# Side-chain preferences of an antibody Fv against a DUF4351 protein

The target is a DUF4351 domain-containing protein from Lysinibacillus sp. FSL H8-0500.

Target sequence: MTLAEILRNEGREEGRQEGRQEGEMQALSRMTIIQLTQKFGELPEKLKHRISQANIEALNQIVSNIFTFSDLDEVKGYLFQ

Starting Fv, numbered sequentially along each chain: VH: QVQLVQSGAEVKKPGSSVKVSCKASGGGIRRSRVSWVRQAPGQGLEWMGWIKSIQRSTNYAQKFQGRVIITADESSNTAYMELNSLKSEDTAVYYCAKGQERSGSYGGSTSRDGFGIWGQGTMVTVSS VL: DIVLTQTPLSLPVSLGDQASISCRSSQSLDDDDGTPVLHWYLQKPGQSPKLLIYKVSNRASGVPDRFSGSGSGTDFTLKISRVEAEDLGVYFCSQVDYSFRYTFGAGTKLELK

Here is the predicted structure of the unmutated complex.
């Protein structure tokens, strides 16, 4: 196996892992928006955009605590830190 | 109408601890963020921290981190603030305060509308 | 972290005067999609603080319309069009951030000349 073949194999595996992670974040952000919309009604567009840009840890915190939130200010607290 | 009634005045020695209670009526505390604010004689207001018991979440001002413990007892609808290692500089009136639940704001954002409900205050005097 | 600086610290007035109190923040208080989160409280002698104005310009329940608030960014003002005896006391500005952490200005004492 040549060095070039090793580097190409490593590049393909990194691409698949990054694509899987991106897909998981997109799915989680969509589910987060769906759940928040059910609870609070239609969300402001700026807030939806912020949710789509959030990291997976912030999204998990929002979903895990959604039933304890009083309003959208609490959601913003996970997004604007 | 939601009301907050606090425990009575206390006189404490340096190095001891105090625990002030704040009982709510006319509404529950479980879903509320209950804050504690103090005021030394002739001085301004100083936020100490809050608890939101449904989330099992607390947040303390940096100045009090490590000395303050804020708790809640949902069954008695009472929040507590405990301040340890008391010094004379801790002589103050201690207030509990909270926002108004579900006050109308467009888009449902009321958590940052300020403290609309205050307890009557508890004087804590720290002297030798 | 956010420091609120009130001026003046003492404001002597006669009844019927207009009064103006300034609050300046160390950082912009502009919200992402709304009015800055800057509040005003009044504390009368021997009483708990009472919320007077929230989110810059909204009067709390029961607050007369002689009280008005304005401002944006770092500069905020509370105005009283005609001071009455019941308006005497100490005025505090306050902010709350997205982590629900609060800070207060040092206060402005409105008192008779």
């Amino acid at each position: 196996m040549t060095l070039a073949e090793i580097l190409r194999n490593e590049g393909r595996e990194e691409g698949r892992q990054e694509g899987r992670q991106e897909g998981e974040m997109q799915a989680l952000s969509r589910m987060t928006i769906i759940q928040l919309t059910q609870k609070f009604g239609e969300l402001p567009e700026k807030l939806k955009h912020r949710i789509s840009q959030a990291n997976i840890e912030a999204l998990n915190q929002i979903v895990s605590n959604i039933f304890t939130f009083s309003d959208l200010d609490e959601v913003k607290g996970y997004l604007f830190q | 109408q939601v009301q907050l009634v606090q425990s009575g005045a206390e006189v404490k020695k340096p190095g001891s601890s105090v625990k002030v209670s704040c009982k709510a009526s006319g509404g529950g505390i479980r879903r509320s963020r209950v804050s504690w604010v103090r005021q030394a004689p002739g001085q301004g207001l100083e936020w100490m921290g809050w608890i939101k018991s449904i989330q099992r979440s607390t947040n303390y001002a940096q100045k009090f981190q490590g000395r303050v413990i804020i708790t809640a007892d949902e069954s008695s609808n009472t929040a507590y603030m405990e301040l340890n290692s008391l010094k004379s500089e801790d002589t103050a009136v201690y207030y509990c305060a909270k926002g108004q639940e579900r006050s109308g704001s467009y888009g449902g954002s009321t958590s940052r509308d300020g403290f609309g409900i205050w307890g009557q205050g508890t004087m804590v005097t720290v002297s030798s | 972290d956010i420091v609120l600086t009130q001026t003046p610290l003492s404001l002597p007035v006669s009844l019927g005067d207009q009064a103006s109190i300034s609050c300046r923040s160390s950082q912009s208080l502009d919200d992402d999609d709304g009015t800055p989160v800057l509040h005003w409280y009044l504390q009368k002698p021997g009483q708990s603080p009472k919320l007077l104005i929230y989110k810059v310009s909204n009067r709390a329940s029961g607050v007369p319309d002689r009280f008005s608030g304005s401002g944006s960014g770092t500069d905020f003002t509370l105005k009283i069009s005609r001071v009455e005896a019941e308006d005497l006391g100490v005025y505090f500005c306050s902010q709350v951030d997205y982590s629900f952490r609060y800070t207060f200005g040092a206060g402005t004492k409105l008192e008779l000349k």

All structures and effects on binding described here come from computation, not experiment.

## The heavy-chain loops facing target Thr68 to Glu74

The first variant carries heavy-chain Q55Y in CDR-H2, where the glutamine lies against target Thr68 and hydrogen-bonds to both Thr68 and Glu74. The mutation is predicted to impair binding severely. No reliable pose emerges for the complex, so the cause is uncertain, but a rigid ring may be unable to bridge the two polar partners as the amide does.

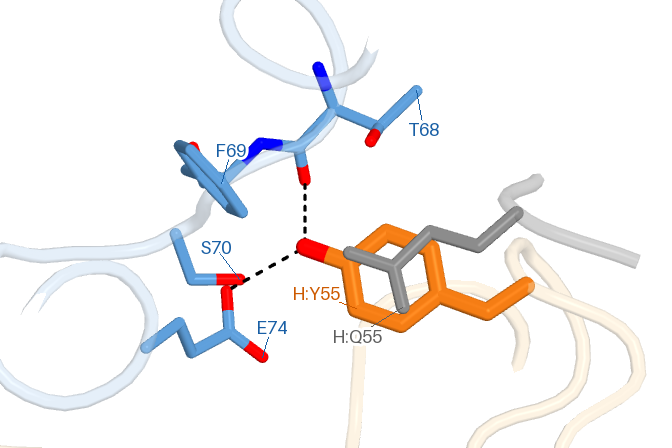
Heavy-chain Q55Y, with the old side chain in gray, the new one in orange, and target Thr68, Phe69, Ser70 and Glu74 in blue. Here and below, any dashes link polar atoms that lie close in one sampled model; the text goes by what most predictions agree on, which may be fewer bonds.

Heavy-chain Q55R replaces the same link to target Thr68 and Glu74 with a long, positive side chain. This variant ranks lower than its parent, the best design so far, and also cannot be placed with confidence. Since arginine could in principle pair with the glutamate, the two results suggest that glutamine's size and hydrogen-bonding geometry matter more than charge.

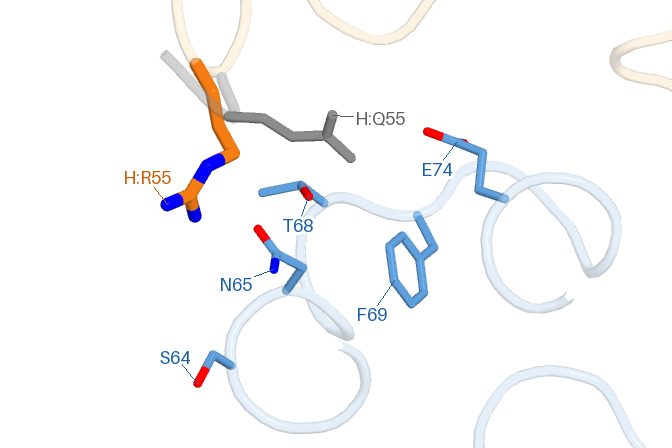
Heavy-chain Q55R near target Ser64, Asn65, Thr68, Phe69 and Glu74.

In CDR-H3, heavy-chain T110I alters a threonine that hydrogen-bonds to target Asp71 through both backbone and side chain. The change is expected to hurt. Isoleucine only grazes the aspartate, probably because it has no hydroxyl to offer, and a new salt bridge from heavy-chain Arg112 to target Asp73 apparently does not compensate.

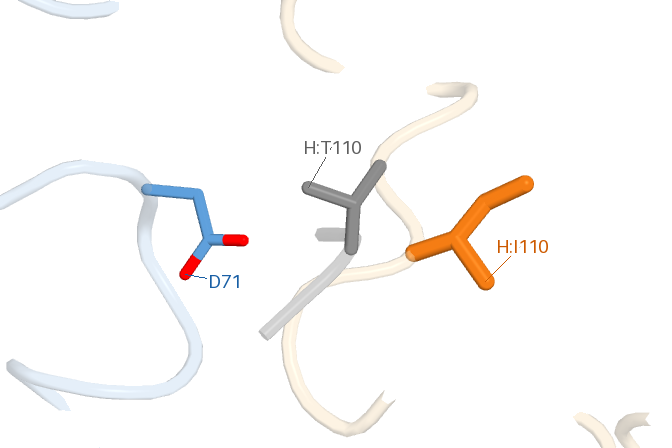
Heavy-chain T110I beside target Asp71.

Heavy-chain G108Y puts a large ring in place of a glycine that skims target Asp71 and Leu72. It ranks lower than the parent. The tyrosine makes only marginal contact with target Asp71, so it may cost the loop flexibility while adding little packing.

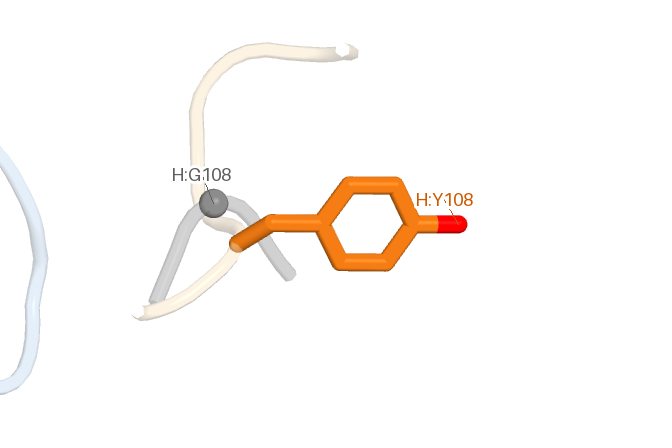
Heavy-chain G108Y, with no target residue near enough to draw.

Back in CDR-H2, heavy-chain I54N makes a polar residue of the isoleucine resting on target Thr68. Predicted binding is essentially unchanged, and the parent is kept. Asparagine preserves the packing and hydrogen-bonds to the threonine's backbone, while heavy-chain Arg31 and Lys52 gain contacts with target Ser70 and Glu74, respectively. These gains may simply offset the cost of removing water from an amide.

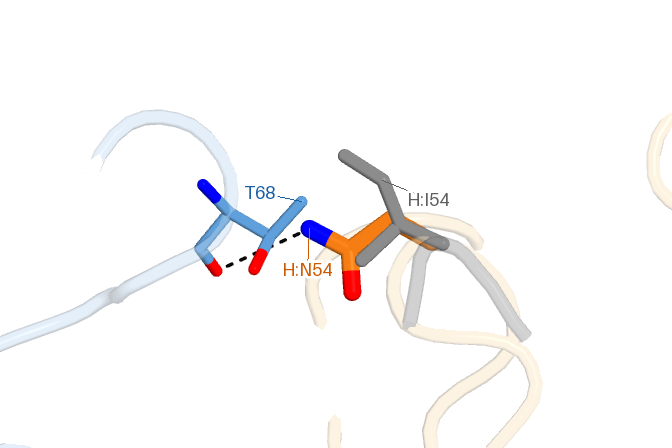
Heavy-chain I54N beside target Thr68.

## Around the acidic patch of target Asp71, Asp73 and Glu74

Light-chain F100V shrinks the CDR-L3 phenylalanine that lies across target Asp73 and Glu74. The variant ranks far lower, and its position on the target is left unresolved. Valine is probably too short to cover the same surface; even acidic residues have carbon atoms against which a ring can rest.

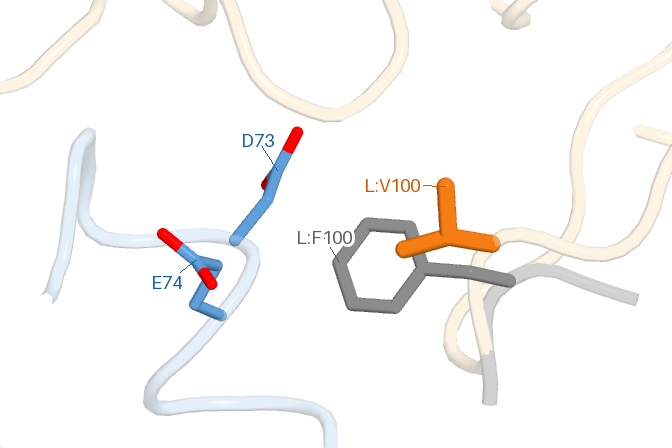
Light-chain F100V with target Asp73 and Glu74.

Heavy-chain S111N changes a CDR-H3 serine whose backbone and hydroxyl both hydrogen-bond to target Asp71. It ranks about level with the parent and is not adopted. Asparagine bonds to target Asp71 and Glu74, and heavy-chain Tyr106 reaches target Lys39. However, heavy-chain Thr110 loses its backbone bond to target Asp71, and heavy-chain Arg31 nears the like charge of target Lys39, so gains and losses plausibly cancel.

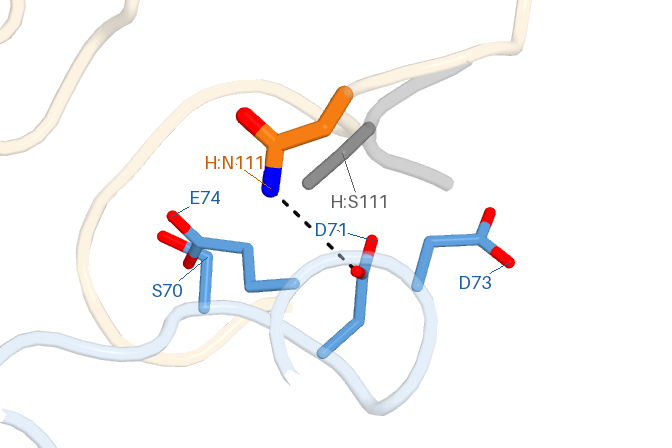
Heavy-chain S111N among target Ser70, Asp71, Asp73 and Glu74.

With heavy-chain G108S, the glycine at the fringe of target Asp71 and Leu72 receives a small side chain. This is predicted to impair binding. The serine finds no lasting partner, and heavy-chain Thr110 loses its hydrogen bonds to target Asp71. Because small and large replacements both rank lower, the loop may depend on a conformation that glycine adopts most easily.

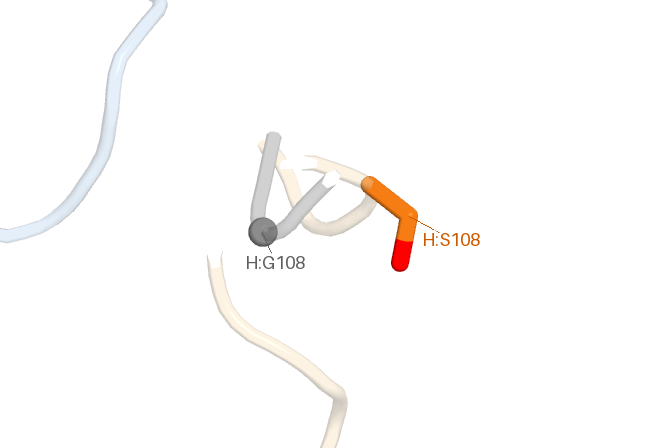
Heavy-chain G108S, with no target residue within drawing distance.

Heavy-chain S111D substitutes a carboxylate for the hydroxyl bonded to target Asp71. Little change in binding is expected, and the serine stays. The new aspartate sits near the like charges of target Asp71 and Glu74, and heavy-chain Thr110 again loses its hydrogen bonds. These unfavorable-looking contacts do not explain the neutral result.

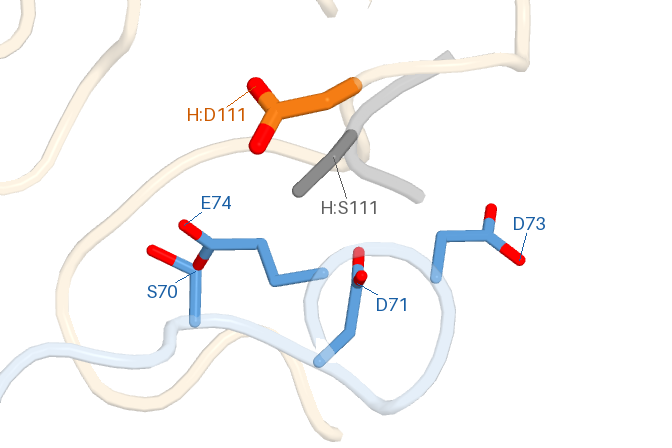
Heavy-chain S111D among target Ser70, Asp71, Asp73 and Glu74.

## CDR-H1 and its target partners

Heavy-chain R33T removes an arginine that forms a salt bridge with target Glu74. The mutation is expected to hurt badly, and no dependable model of the complex results. Threonine has neither the charge nor the reach of arginine, making the lost ion pair the likely cause.

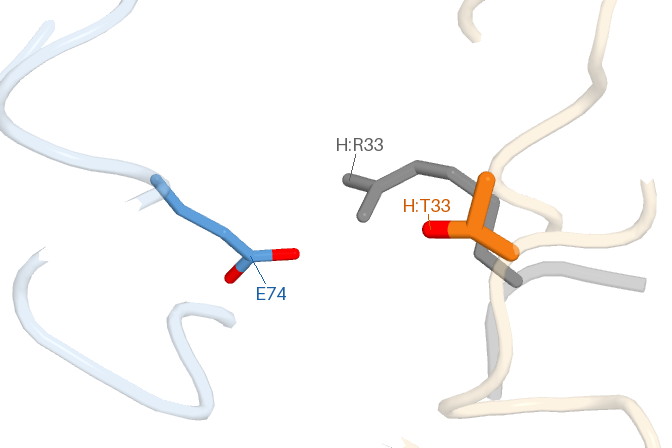
Heavy-chain R33T with target Glu74.

Nearby, heavy-chain R31W replaces an arginine that hydrogen-bonds to the backbone of target Phe67. It is predicted to improve binding, and the variant becomes the parent. Tryptophan lies against target Thr68, while its backbone hydrogen-bonds to target Ser70. A broad ring probably suits this uncharged stretch better than a flexible cation does.

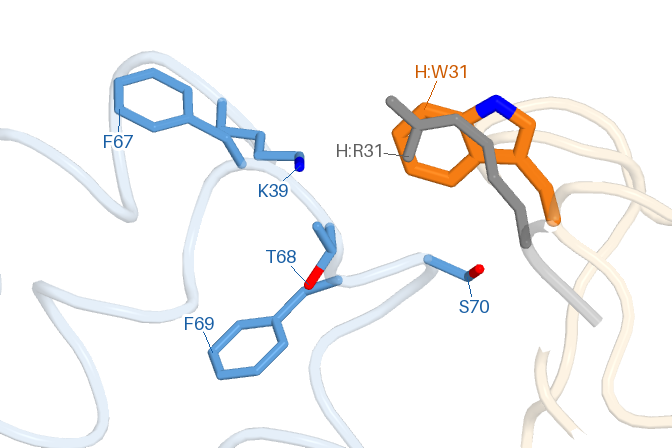
Heavy-chain R31W near target Lys39, Phe67, Thr68, Phe69 and Ser70.

On this new parent, heavy-chain R33S exchanges the arginine paired with target Glu74 for serine. The variant ranks far lower, with no trustworthy pose. Two small hydroxyl residues have now behaved alike in different backgrounds, which strengthens the inference that the salt bridge anchors the interface.

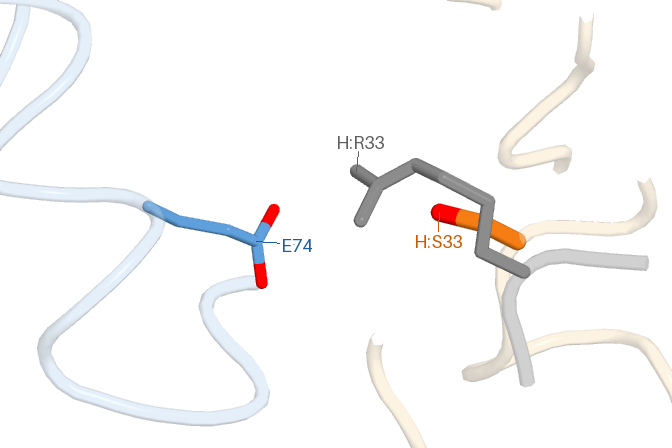
Heavy-chain R33S with target Glu74.

## CDR-L1 and CDR-H3

Light-chain D32Y alters a CDR-L1 aspartate that, in the current parent, forms a salt bridge with target Lys76, touches target Phe80 and hydrogen-bonds through its backbone to target Lys46. The mutation is expected to help and is carried forward alongside heavy-chain R31W. Tyrosine nestles against target Lys46, Leu47, Lys76 and Phe80. The leucine, phenylalanine and hydrocarbon stems of the lysines offer a nonpolar surface, and covering it seems to be worth more than the ion pair.

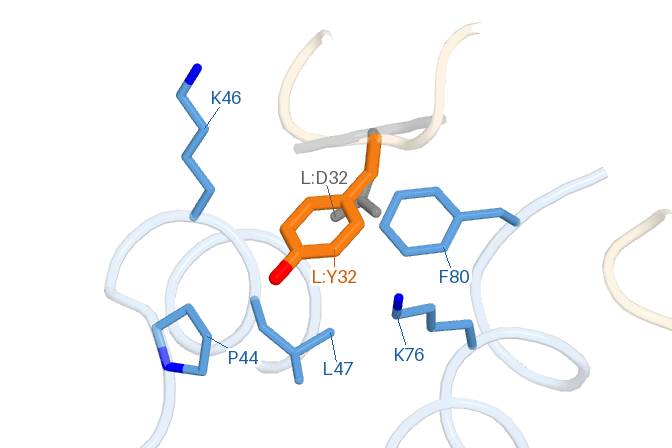
Light-chain D32Y among target Pro44, Lys46, Leu47, Lys76 and Phe80.

Heavy-chain S111K lengthens the CDR-H3 serine, which now bonds to target Asp71 and Asp73 through its backbone and to Asp71 through its hydroxyl. It is predicted to impair binding greatly. Lysine keeps the backbone bond to target Asp73 but merely leans on target Asp71, forming no salt bridge. As asparagine and aspartate are tolerated, albeit in an earlier parent, the site may favor short side chains over complementary charge.

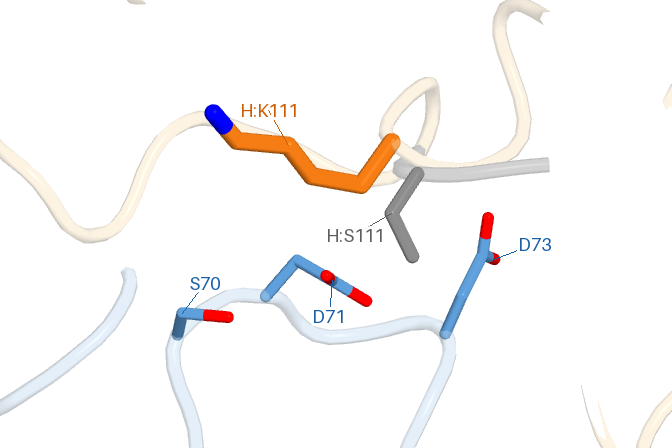
Heavy-chain S111K near target Ser70, Asp71 and Asp73.

Near the start of CDR-H3, heavy-chain Q100R changes a glutamine that has no persistent contact with the target. The ranking hardly moves, and the parent is retained. Arginine likewise finds no partner, which suggests that the position lies outside the interface.

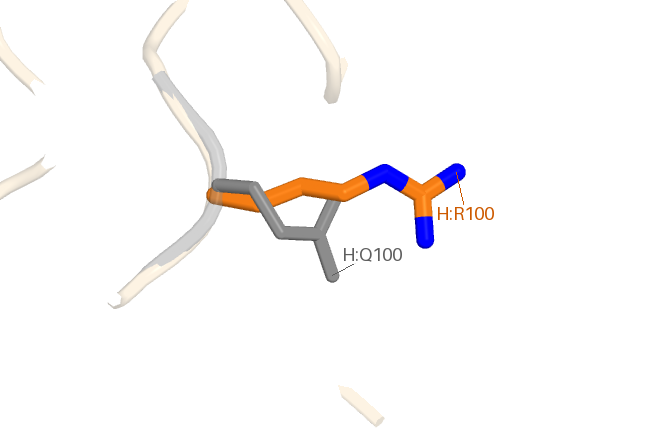
Heavy-chain Q100R, with no target residue close enough to show.

Light-chain D33N neutralizes a CDR-L1 aspartate that only brushes target Lys46. This variant ranks far lower than the parent. Asparagine makes a glancing contact with target Lys76, heavy-chain Arg112 loses its backbone bond to target Asp73, and light-chain Asp31 is no longer close to that residue. The charge may help position the loops, although the direct contacts do not account for so large an effect.

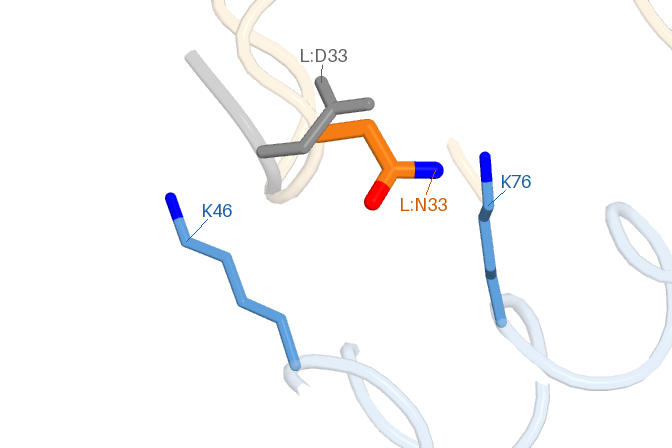
Light-chain D33N with target Lys46 and Lys76.

Heavy-chain E101R reverses the charge of a CDR-H3 glutamate with no stable target partner. Binding is predicted to stay about the same, so the mutation is not kept. Arginine just reaches target Ser70, heavy-chain Ser111 gains packing against target Asp73, and heavy-chain Tyr106 loses its packing against target Lys39. The exchange appears roughly even.

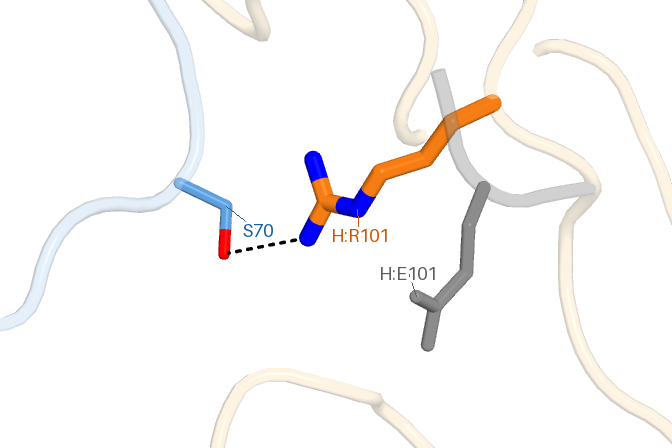
Heavy-chain E101R near target Ser70.

Light-chain D31E adds a methylene group to a CDR-L1 aspartate that pairs with target Lys76 and sits near the like charge of target Asp73. The change is expected to hurt. Glutamate holds no steady contact; light-chain Asp33 takes over the salt bridge and touches target Lys46, while light-chain Tyr32 loses its packing against target Leu47 and Lys76. The extra length probably rearranges the loop at the tyrosine's expense.

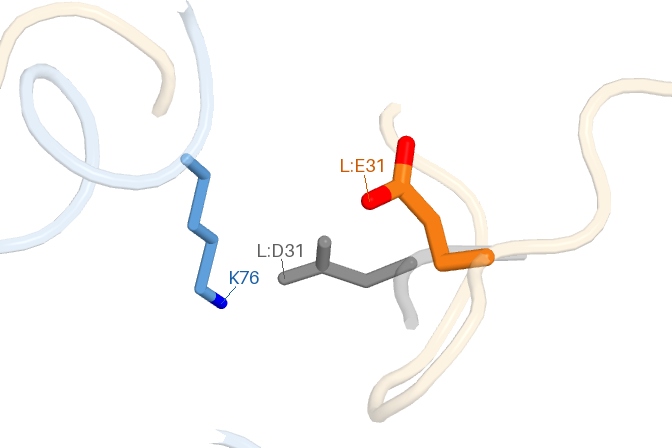
Light-chain D31E with target Lys76.

## The interface as a whole

The best design combines heavy-chain R31W with light-chain D32Y. It ranks far higher than the starting Fv, and its interface is predicted with moderate confidence.

Final Fv: VH: QVQLVQSGAEVKKPGSSVKVSCKASGGGIRWSRVSWVRQAPGQGLEWMGWIKSIQRSTNYAQKFQGRVIITADESSNTAYMELNSLKSEDTAVYYCAKGQERSGSYGGSTSRDGFGIWGQGTMVTVSS VL: DIVLTQTPLSLPVSLGDQASISCRSSQSLDDYDGTPVLHWYLQKPGQSPKLLIYKVSNRASGVPDRFSGSGSGTDFTLKISRVEAEDLGVYFCSQVDYSFRYTFGAGTKLELK

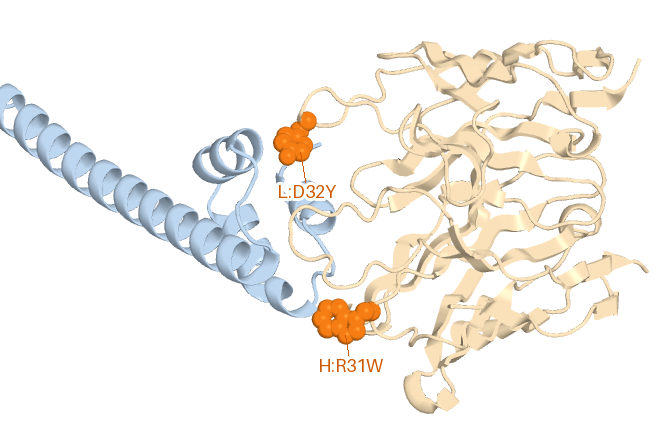
The final complex, with the target in pale blue, the Fv in pale orange and the side chains that differ from the start as orange spheres.

The predictions favor a polar center flanked by aromatic rings. At the center, target Glu74 takes salt bridges from heavy-chain Arg33 and Lys52 and a hydrogen bond from heavy-chain Gln55, while target Asp71 is met by a short polar residue at heavy-chain position 111. On one flank, heavy-chain Trp31 covers target Thr68, and heavy-chain Tyr106, which is never varied, lies against target Lys39, Phe40 and Ser70. On the other, light-chain Phe100 covers target Asp73 and Glu74, and light-chain Tyr32 and Tyr98 gather around target Lys76 and Phe80. Aspartate is preferred at light-chain positions 31 and 33, as are glycine and threonine at heavy-chain positions 108 and 110, respectively.

The predictions disfavor shortening heavy-chain Arg33 or light-chain Phe100, enlarging heavy-chain Gln55 or Gly108, and even conservative changes to the aspartates on either side of light-chain Tyr32. Nor do they reward the positive charges added near the acidic patch. Both predicted gains come from replacing a charged residue with an aromatic one where the target offers a surface for the ring to cover.